A tryptophan, the only aromatic residue of the binding site, lay in a loop of the target nucleotidyltransferase. Before it ran a helix bearing both charged and hydrophobic side chains, and after it came a stretch rich in acids. The binder was a nanobody.

Target sequence: MISFLKQFKKNLQKKYKIQKAILFGSRARGDWLLTSDIDIILVSDDFASIPFRRRMADVLQYWNEDIDIEILCYTPAEFKRKKKEIGVVRQAVKEGVVI

Starting nanobody: QVQLQESGGGLVQAGGSLRLSCAASGSVLRHLIVGWYRQAPGKEREFVAGIDRRDSTDYADSVKGRFTISRDNAKNTVYLQMNSLKPEDTAVYYCAVVALRGLSSALRNPNYWAYWGQGTQVTVSS

Predicted complex (target, then binder):
Amino acid sequence: MISFLKQFKKNLQKKYKIQKAILFGSRARGDWLLTSDIDIILVSDDFASIPFRRRMADVLQYWNEDIDIEILCYTPAEFKRKKKEIGVVRQAVKEGVVI
Amino acid sequence: QVQLQESGGGLVQAGGSLRLSCAASGSVLRHLIVGWYRQAPGKEREFVAGIDRRDSTDYADSVKGRFTISRDNAKNTVYLQMNSLKPEDTAVYYCAVVALRGLSSALRNPNYWAYWGQGTQVTVSS
């Protein structure tokens, strides 16, 4: 699991300066099933020029596994704000695994 | 960026059938919600059909029972099978994609979609 996530991040680095990548959700907690989605946060300044709704579609082009994945893409400023709010980003910071 | 290309449009007699295709750059469609919209001259774009990554589907009432959306992940292609065509189905048909977990009524709003294709003309003559 971690090796193909590291390869995914490495491939993304060809286009994006990925400043942080966090695995979260059931796969980070260790209570996952083989069919469980992978949940990832990506942080990069390069997302600033891209509307939020396009970011996940753009980065999915680098995902080659049959496993369903959910990717939340933030700028550092957006991530900093989101970690202070009650929600999935704050929980991911608490329980997630840095990749 | 994701690039989309529609194909399969054309001229057909009323009562006939066409199958539209939506292909994407890269092997990305299996992870996306794909929708079809149409726009007749002088009208706003309207939702036609959508399919999520688990093959759950939604249809506009005006096409329900006549149109079928499907996905072939091996071909990285989404199809719209259009049967029992009527002159009021005449429009430019667009595919669109967005990365969400599932279908919702919000997806009937064109502003929620991430990328759009260039469109393919469907003309149904009486």

All structures and binding outcomes here were predicted by computation, and none was measured experimentally. Numbering is sequential along each chain rather than by an antibody scheme. Residues belong to the binder unless marked as the target's. Each variant was built on the best design so far, the reference, and its replacements were carried forward only if predicted binding improved.

## Variant 1: R54H and Y115Q

The binder was changed by R54H and Y115Q. In CDR2, R54 had formed salt bridges with target D37 and D68. In CDR3, Y115 had rested against target R54, A57 and D58, hydrogen bonding to the last. Predicted binding was impaired. The complex could not be modelled reliably, so neither replacement could be singled out.

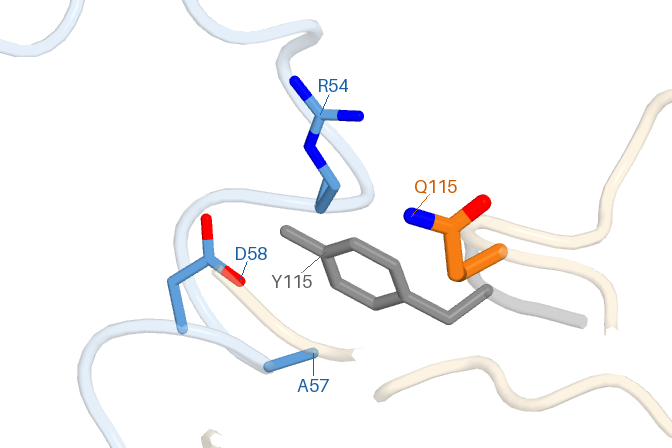
Y115Q beside target R54, A57 and D58, with the old side chain gray, the new one orange and the target's residues blue. The close-ups each come from a single predicted structure, whose polar contacts are dashed; only those that persist from model to model count as bonds in the text.

## Variant 2: A114E and Y115Q

A114 had lain against target R53 and R54, hydrogen bonding to the latter through its backbone, while Y115 covered the adjoining helix surface. In the presence of A114E and Y115Q, modelled binding appeared greatly diminished. No dependable arrangement emerged. Since Y115Q had accompanied a smaller loss before, glutamate may have added trouble by crowding position 114, despite the nearby positive charges.

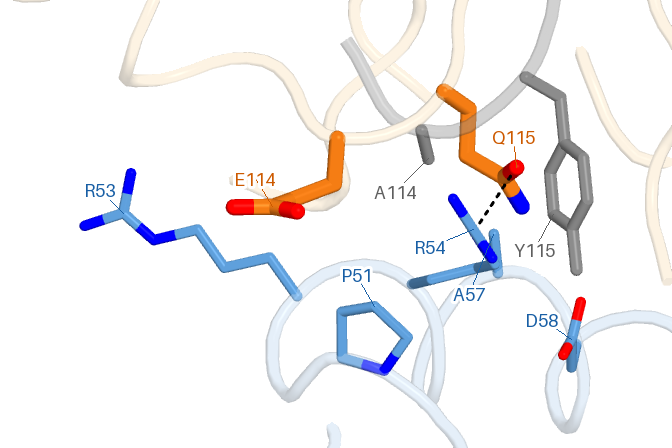
A114E and Y115Q with target R53, R54, A57 and D58.

## Variant 3: Y112E

Y112 in CDR3 had only grazed target R53. With Y112E in place, predicted binding was stronger than for the reference, and the replacement was kept. Glutamate made equally little contact, leaving the gain unexplained. A smaller polar side chain may have suited this rim position better than an aromatic ring.

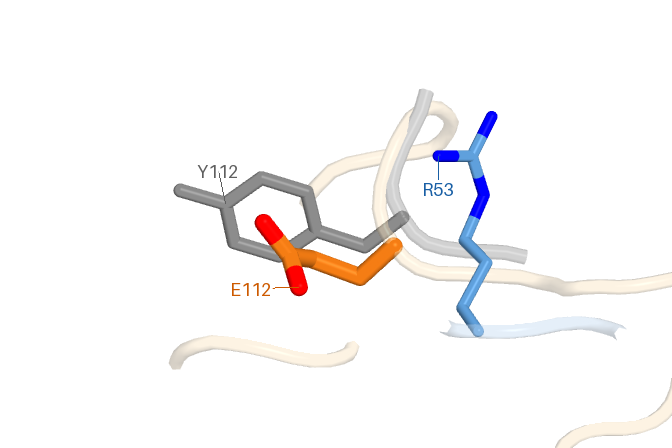
Y112E near target R53.

## Variant 4: V28I and V98A

V28 in CDR1 had touched target L60 and Q61, whereas V98 had no lasting contact. For the variant with V28I and V98A, computed affinity improved, and it became the reference.

I28 kept the same partners. Nearby, R30 gained packing against target D66, H31 against target I69, and L32 against target L60, although R54 lost its bridge to target D68 and A99 its contact with target A57. The larger hydrophobic side chain may have seated CDR1 better, but V98A could also have contributed.

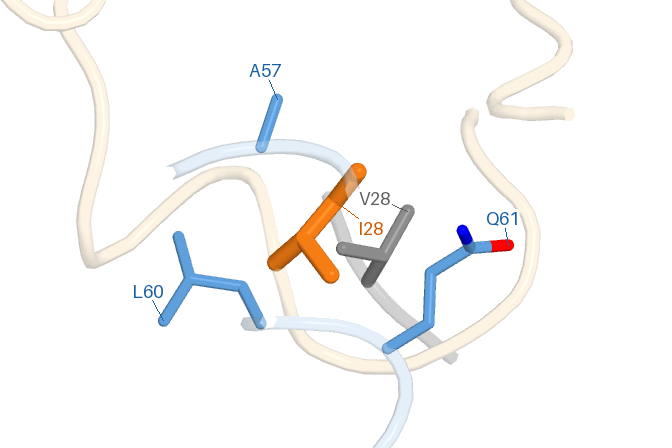
V28I with target A57, L60 and Q61.

## Variant 5: R53N and Y115Q

R53N replaced an arginine paired with target D37 and E70, and Y115Q removed the ring lying on the target helix. The variant's predicted grip was far looser than before. N53 merely brushed target D68, Q115 scarcely reached target R54, and H31 and L32 each lost packing. The shorter, neutral amides probably could supply neither the charge pairing nor the broad aromatic surface.

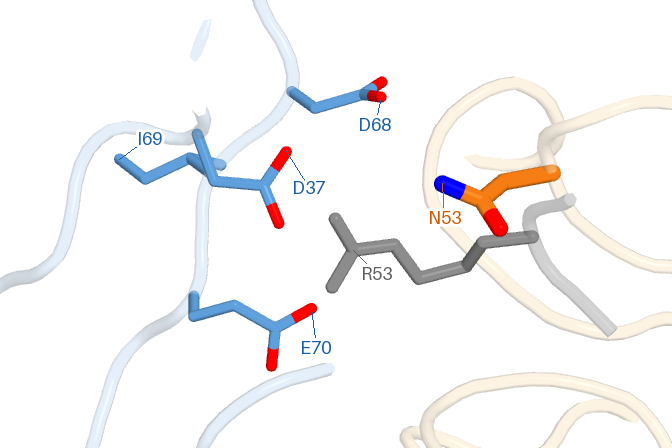
R53N with target D37, D68, I69 and E70.

## Variant 6: R101W and Y115E

The next replacements were R101W, at a salt bridge to target E70, and Y115E, at the hydrogen bond to target D58. Expected affinity worsened sharply, and the binder had no reliable placement. Removing a positive charge beside one target acid and adding a negative charge beside another may both have been costly.

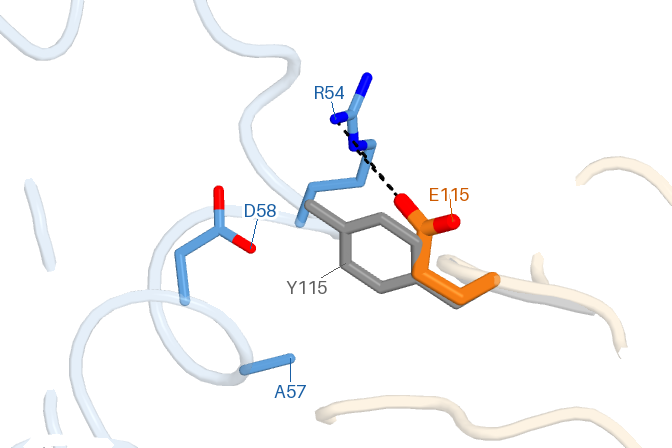
Y115E with target R54, A57 and D58.

## Variant 7: D55G and G102S

The binder was changed by D55G in CDR2 and G102S in CDR3, at positions without persistent target contact. Predicted binding was enhanced, and both were carried forward. Neither new residue engaged the target, while L32 lost packing with target A57 and R53 with target E70. The contacts did not explain the gain, which may have arisen from altered loop conformations.

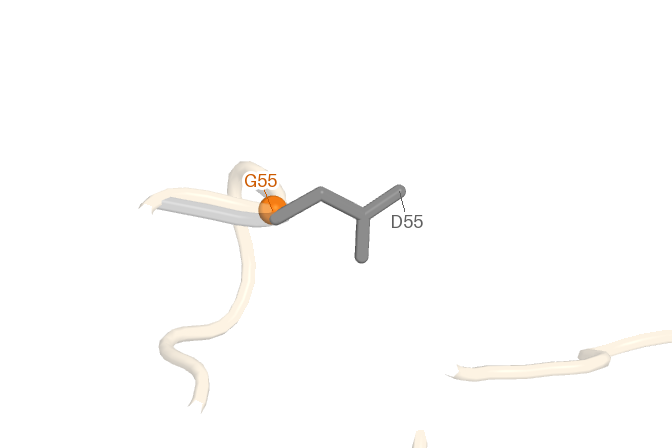
D55G, with no target residue close enough to be drawn.

## Variant 8: L32G

L32 had leaned on target L60. In the presence of L32G, computed binding appeared diminished. Glycine made no stable contact, I28 shifted from target L60 and Q61 to target A57, and H31 left target I69. New hydrogen bonds from S27 to the target backbone did not compensate. This single replacement suggested that leucine both supplied hydrophobic contact and helped position CDR1.

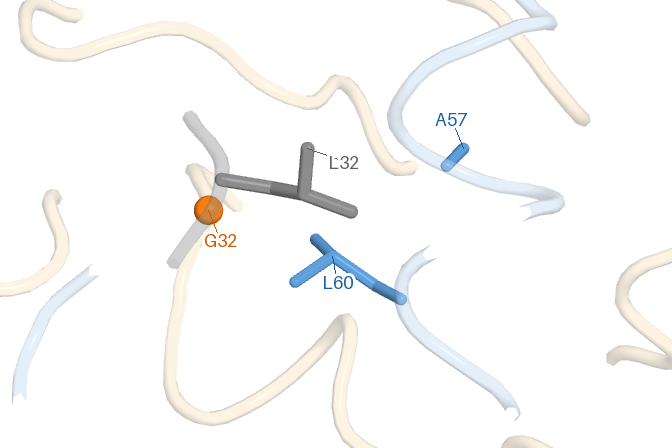
L32G with target A57 and L60.

## Variant 9: I28V and L100I

I28 had contacted target L60 and Q61, while L100 had no regular partner. With I28V and L100I in place, predicted binding was weaker than for the reference. Valine retained both partners and I100 remained unengaged, but H31 lost target I69 as L32 regained target A57. Shortening residue 28 may have shifted CDR1, though its effect was not isolated.

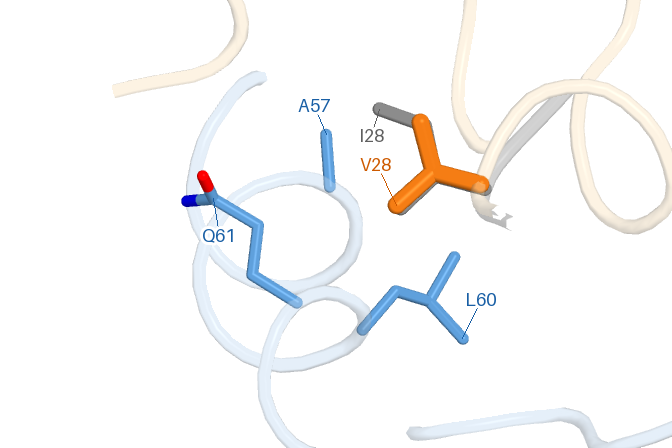
I28V with target A57, L60 and Q61.

## Variant 10: I28V and W113L

I28V, again beside target L60 and Q61, was combined with W113L, at a residue whose backbone had hydrogen bonded to target R53. For this variant, modelled affinity declined. Those contacts survived, and R54 gained bridges to target D37 and D68, but A114 lost packing with target R53 and H31 again left target I69. The recurrence favored isoleucine over valine at position 28, without excluding a cost from W113L.

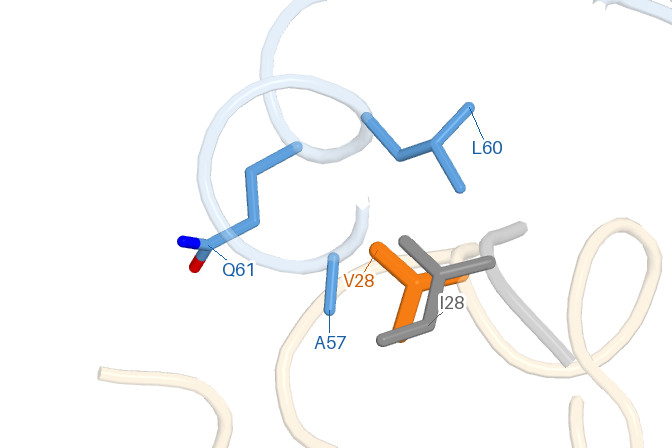
I28V beside target A57, L60 and Q61.

## Variant 11: I28T and R53K

I28T altered the residue touching target L60 and Q61, and R53K the arginine bridging to target E70. The variant's computed grip was looser than before. T28 kept only target L60. K53 paired with target D37 and E70, and R54 gained salt bridges too, but R101 lost its bridge to target E70. Reduced hydrophobic packing or competition for that acid could have been responsible.

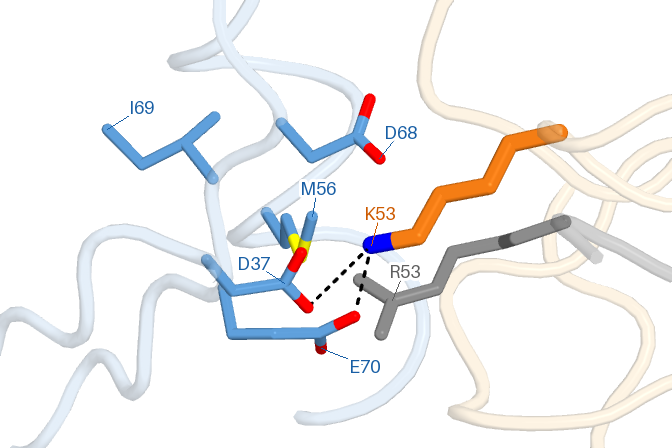
R53K with target D37, D68 and E70 among its neighbors.

## Variant 12: S105A and N111D

S105A replaced a serine without sustained contact, and N111D an asparagine that skimmed target R53. Predicted affinity was maintained, so the reference stayed. R101 gained packing against target E70, but both new residues remained peripheral. The added aspartate was probably too poorly placed to pair with the target arginine.

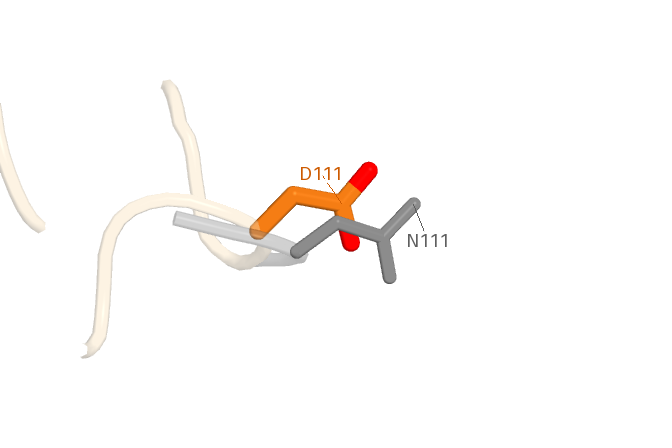
N111D, with no target residue near enough to be shown.

## Variant 13: L32M and A114W

The binder was changed by L32M, at the contact with target L60, and A114W, at the contact with target R53 and R54. Predicted binding was severely impaired, and no trustworthy complex was obtained. Tryptophan was plausibly too bulky where the binder's backbone approached the helix, although methionine might also have disturbed CDR1.

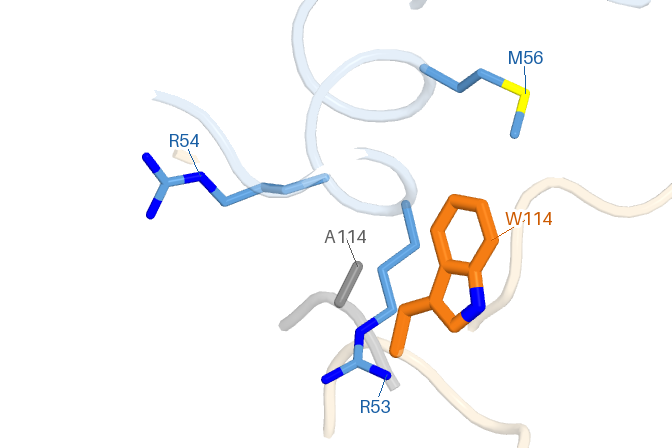
A114W with target R53, R54 and M56.

## Variant 14: R53K and A99K

R53 had paired with target E70, and A99 had touched target M56. In the presence of R53K and A99K, modelled binding appeared diminished. Both lysines bridged to target E70, K53 also reached target D37, and K99 retained target M56. As in the earlier R53K variant, R101 lost its bridge. The positive charges may have competed for one acid instead of adding their benefits.

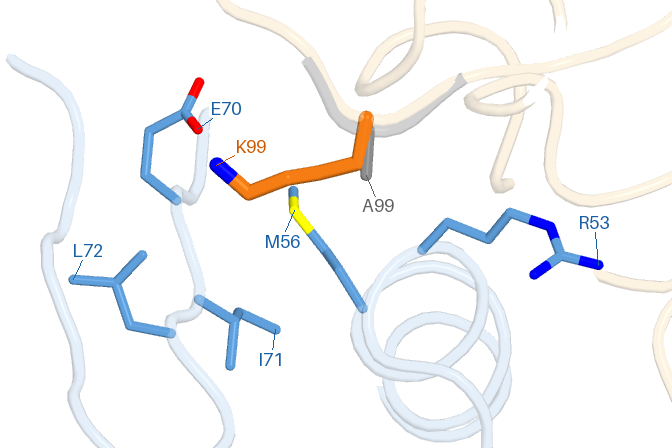
A99K with target R53, M56, E70, I71 and L72.

## Variant 15: E112Q and A114S

E112 had hardly reached target R53, whereas A114 sat against target R53 and R54. With E112Q and A114S in place, predicted binding was about the same as for the reference, which was retained. Serine preserved the packing and backbone hydrogen bond with target R54, and exchanged packing with target R53 for a hydrogen bond to its backbone. Unless opposing effects cancelled, position 114 tolerated a small polar residue and position 112 needed no negative charge.

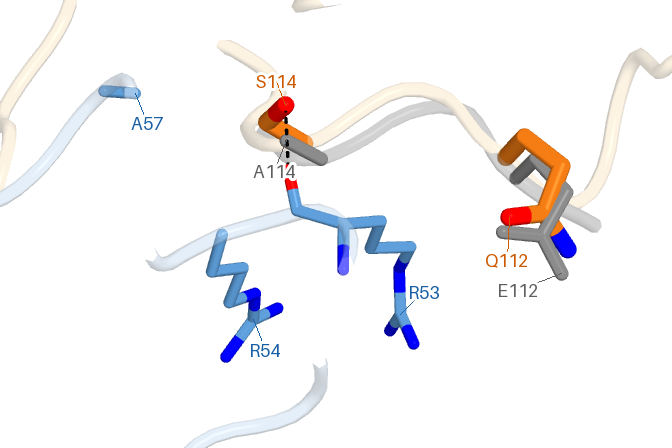
A114S and E112Q with target R53, R54 and A57.

## Variant 16: R53L and A99D

R53L removed a partner of target E70, and A99D replaced the alanine against target M56. Expected affinity worsened. Leucine found no lasting contact, aspartate still touched target M56, and R101 gained packing with target E70. Losing a salt bridge and placing an acid against a hydrophobic side chain were both plausible costs.

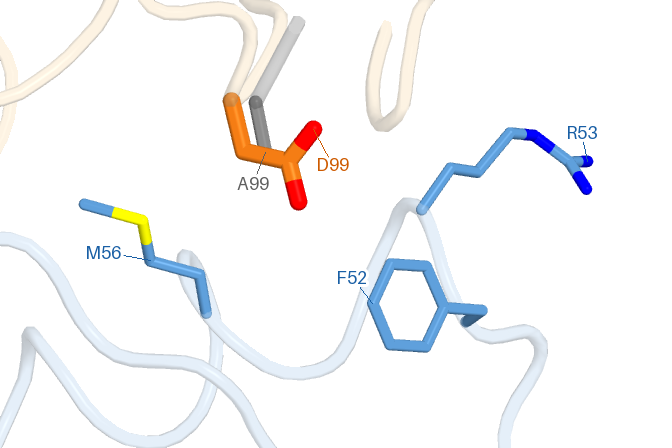
A99D with target F52, R53 and M56.

## Variant 17: A114W and Y115Q

A114W and Y115Q replaced the pair that had covered target R53, R54, A57 and D58. The variant's predicted grip was much looser than before, and its position on the target was unresolved. Crowding at position 114 probably compounded the loss of the tyrosine.

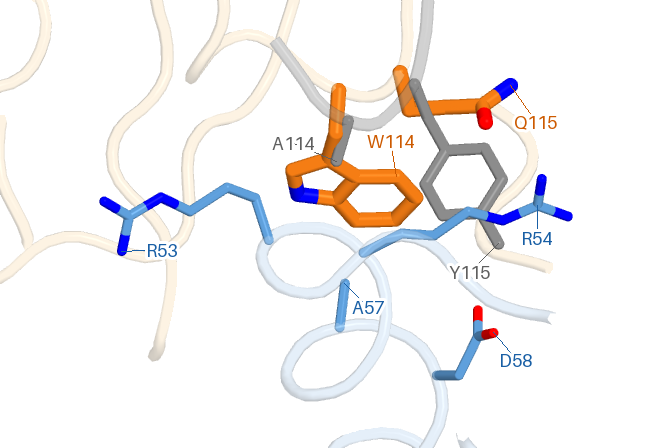
A114W and Y115Q with target R53, R54, A57 and D58.

## The resulting design

The best design was variant 7, carrying V28I, D55G, V98A, G102S and Y112E. Its predicted binding was far better than that of the starting nanobody, and its interface was modelled with moderate confidence.

Final sequence: QVQLQESGGGLVQAGGSLRLSCAASGSILRHLIVGWYRQAPGKEREFVAGIDRRGSTDYADSVKGRFTISRDNAKNTVYLQMNSLKPEDTAVYYCAVAALRSLSSALRNPNEWAYWGQGTQVTVSS

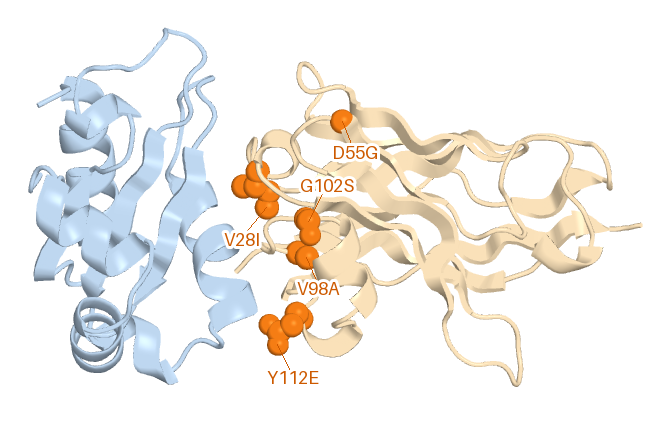
The final complex, with the target pale blue, the binder pale orange and side chains that differ from the start as orange spheres.

Against the target helix, the predictions favored a small residue at position 114, alanine or serine, and tyrosine at 115 to pack and hydrogen bond with target D58. In CDR1, they favored hydrophobic I28 and L32 around target L60, with H31 against target W63 and I69, and R30 paired with target D66. Arginines at 53 and 101 suited target E70, and alanine at 99 suited target M56. At the rim, a polar residue such as glutamate was preferred to tyrosine at 112.

The predictions argued against glycine at 32, bulk or negative charge at 114, loss of the tyrosine at 115, smaller residues at 28, charge at 99, and replacement of the binder's R53, even by lysine. Only positions 32 and 112 were tested alone, so the other preferences remained inferences from paired replacements and modelled contacts.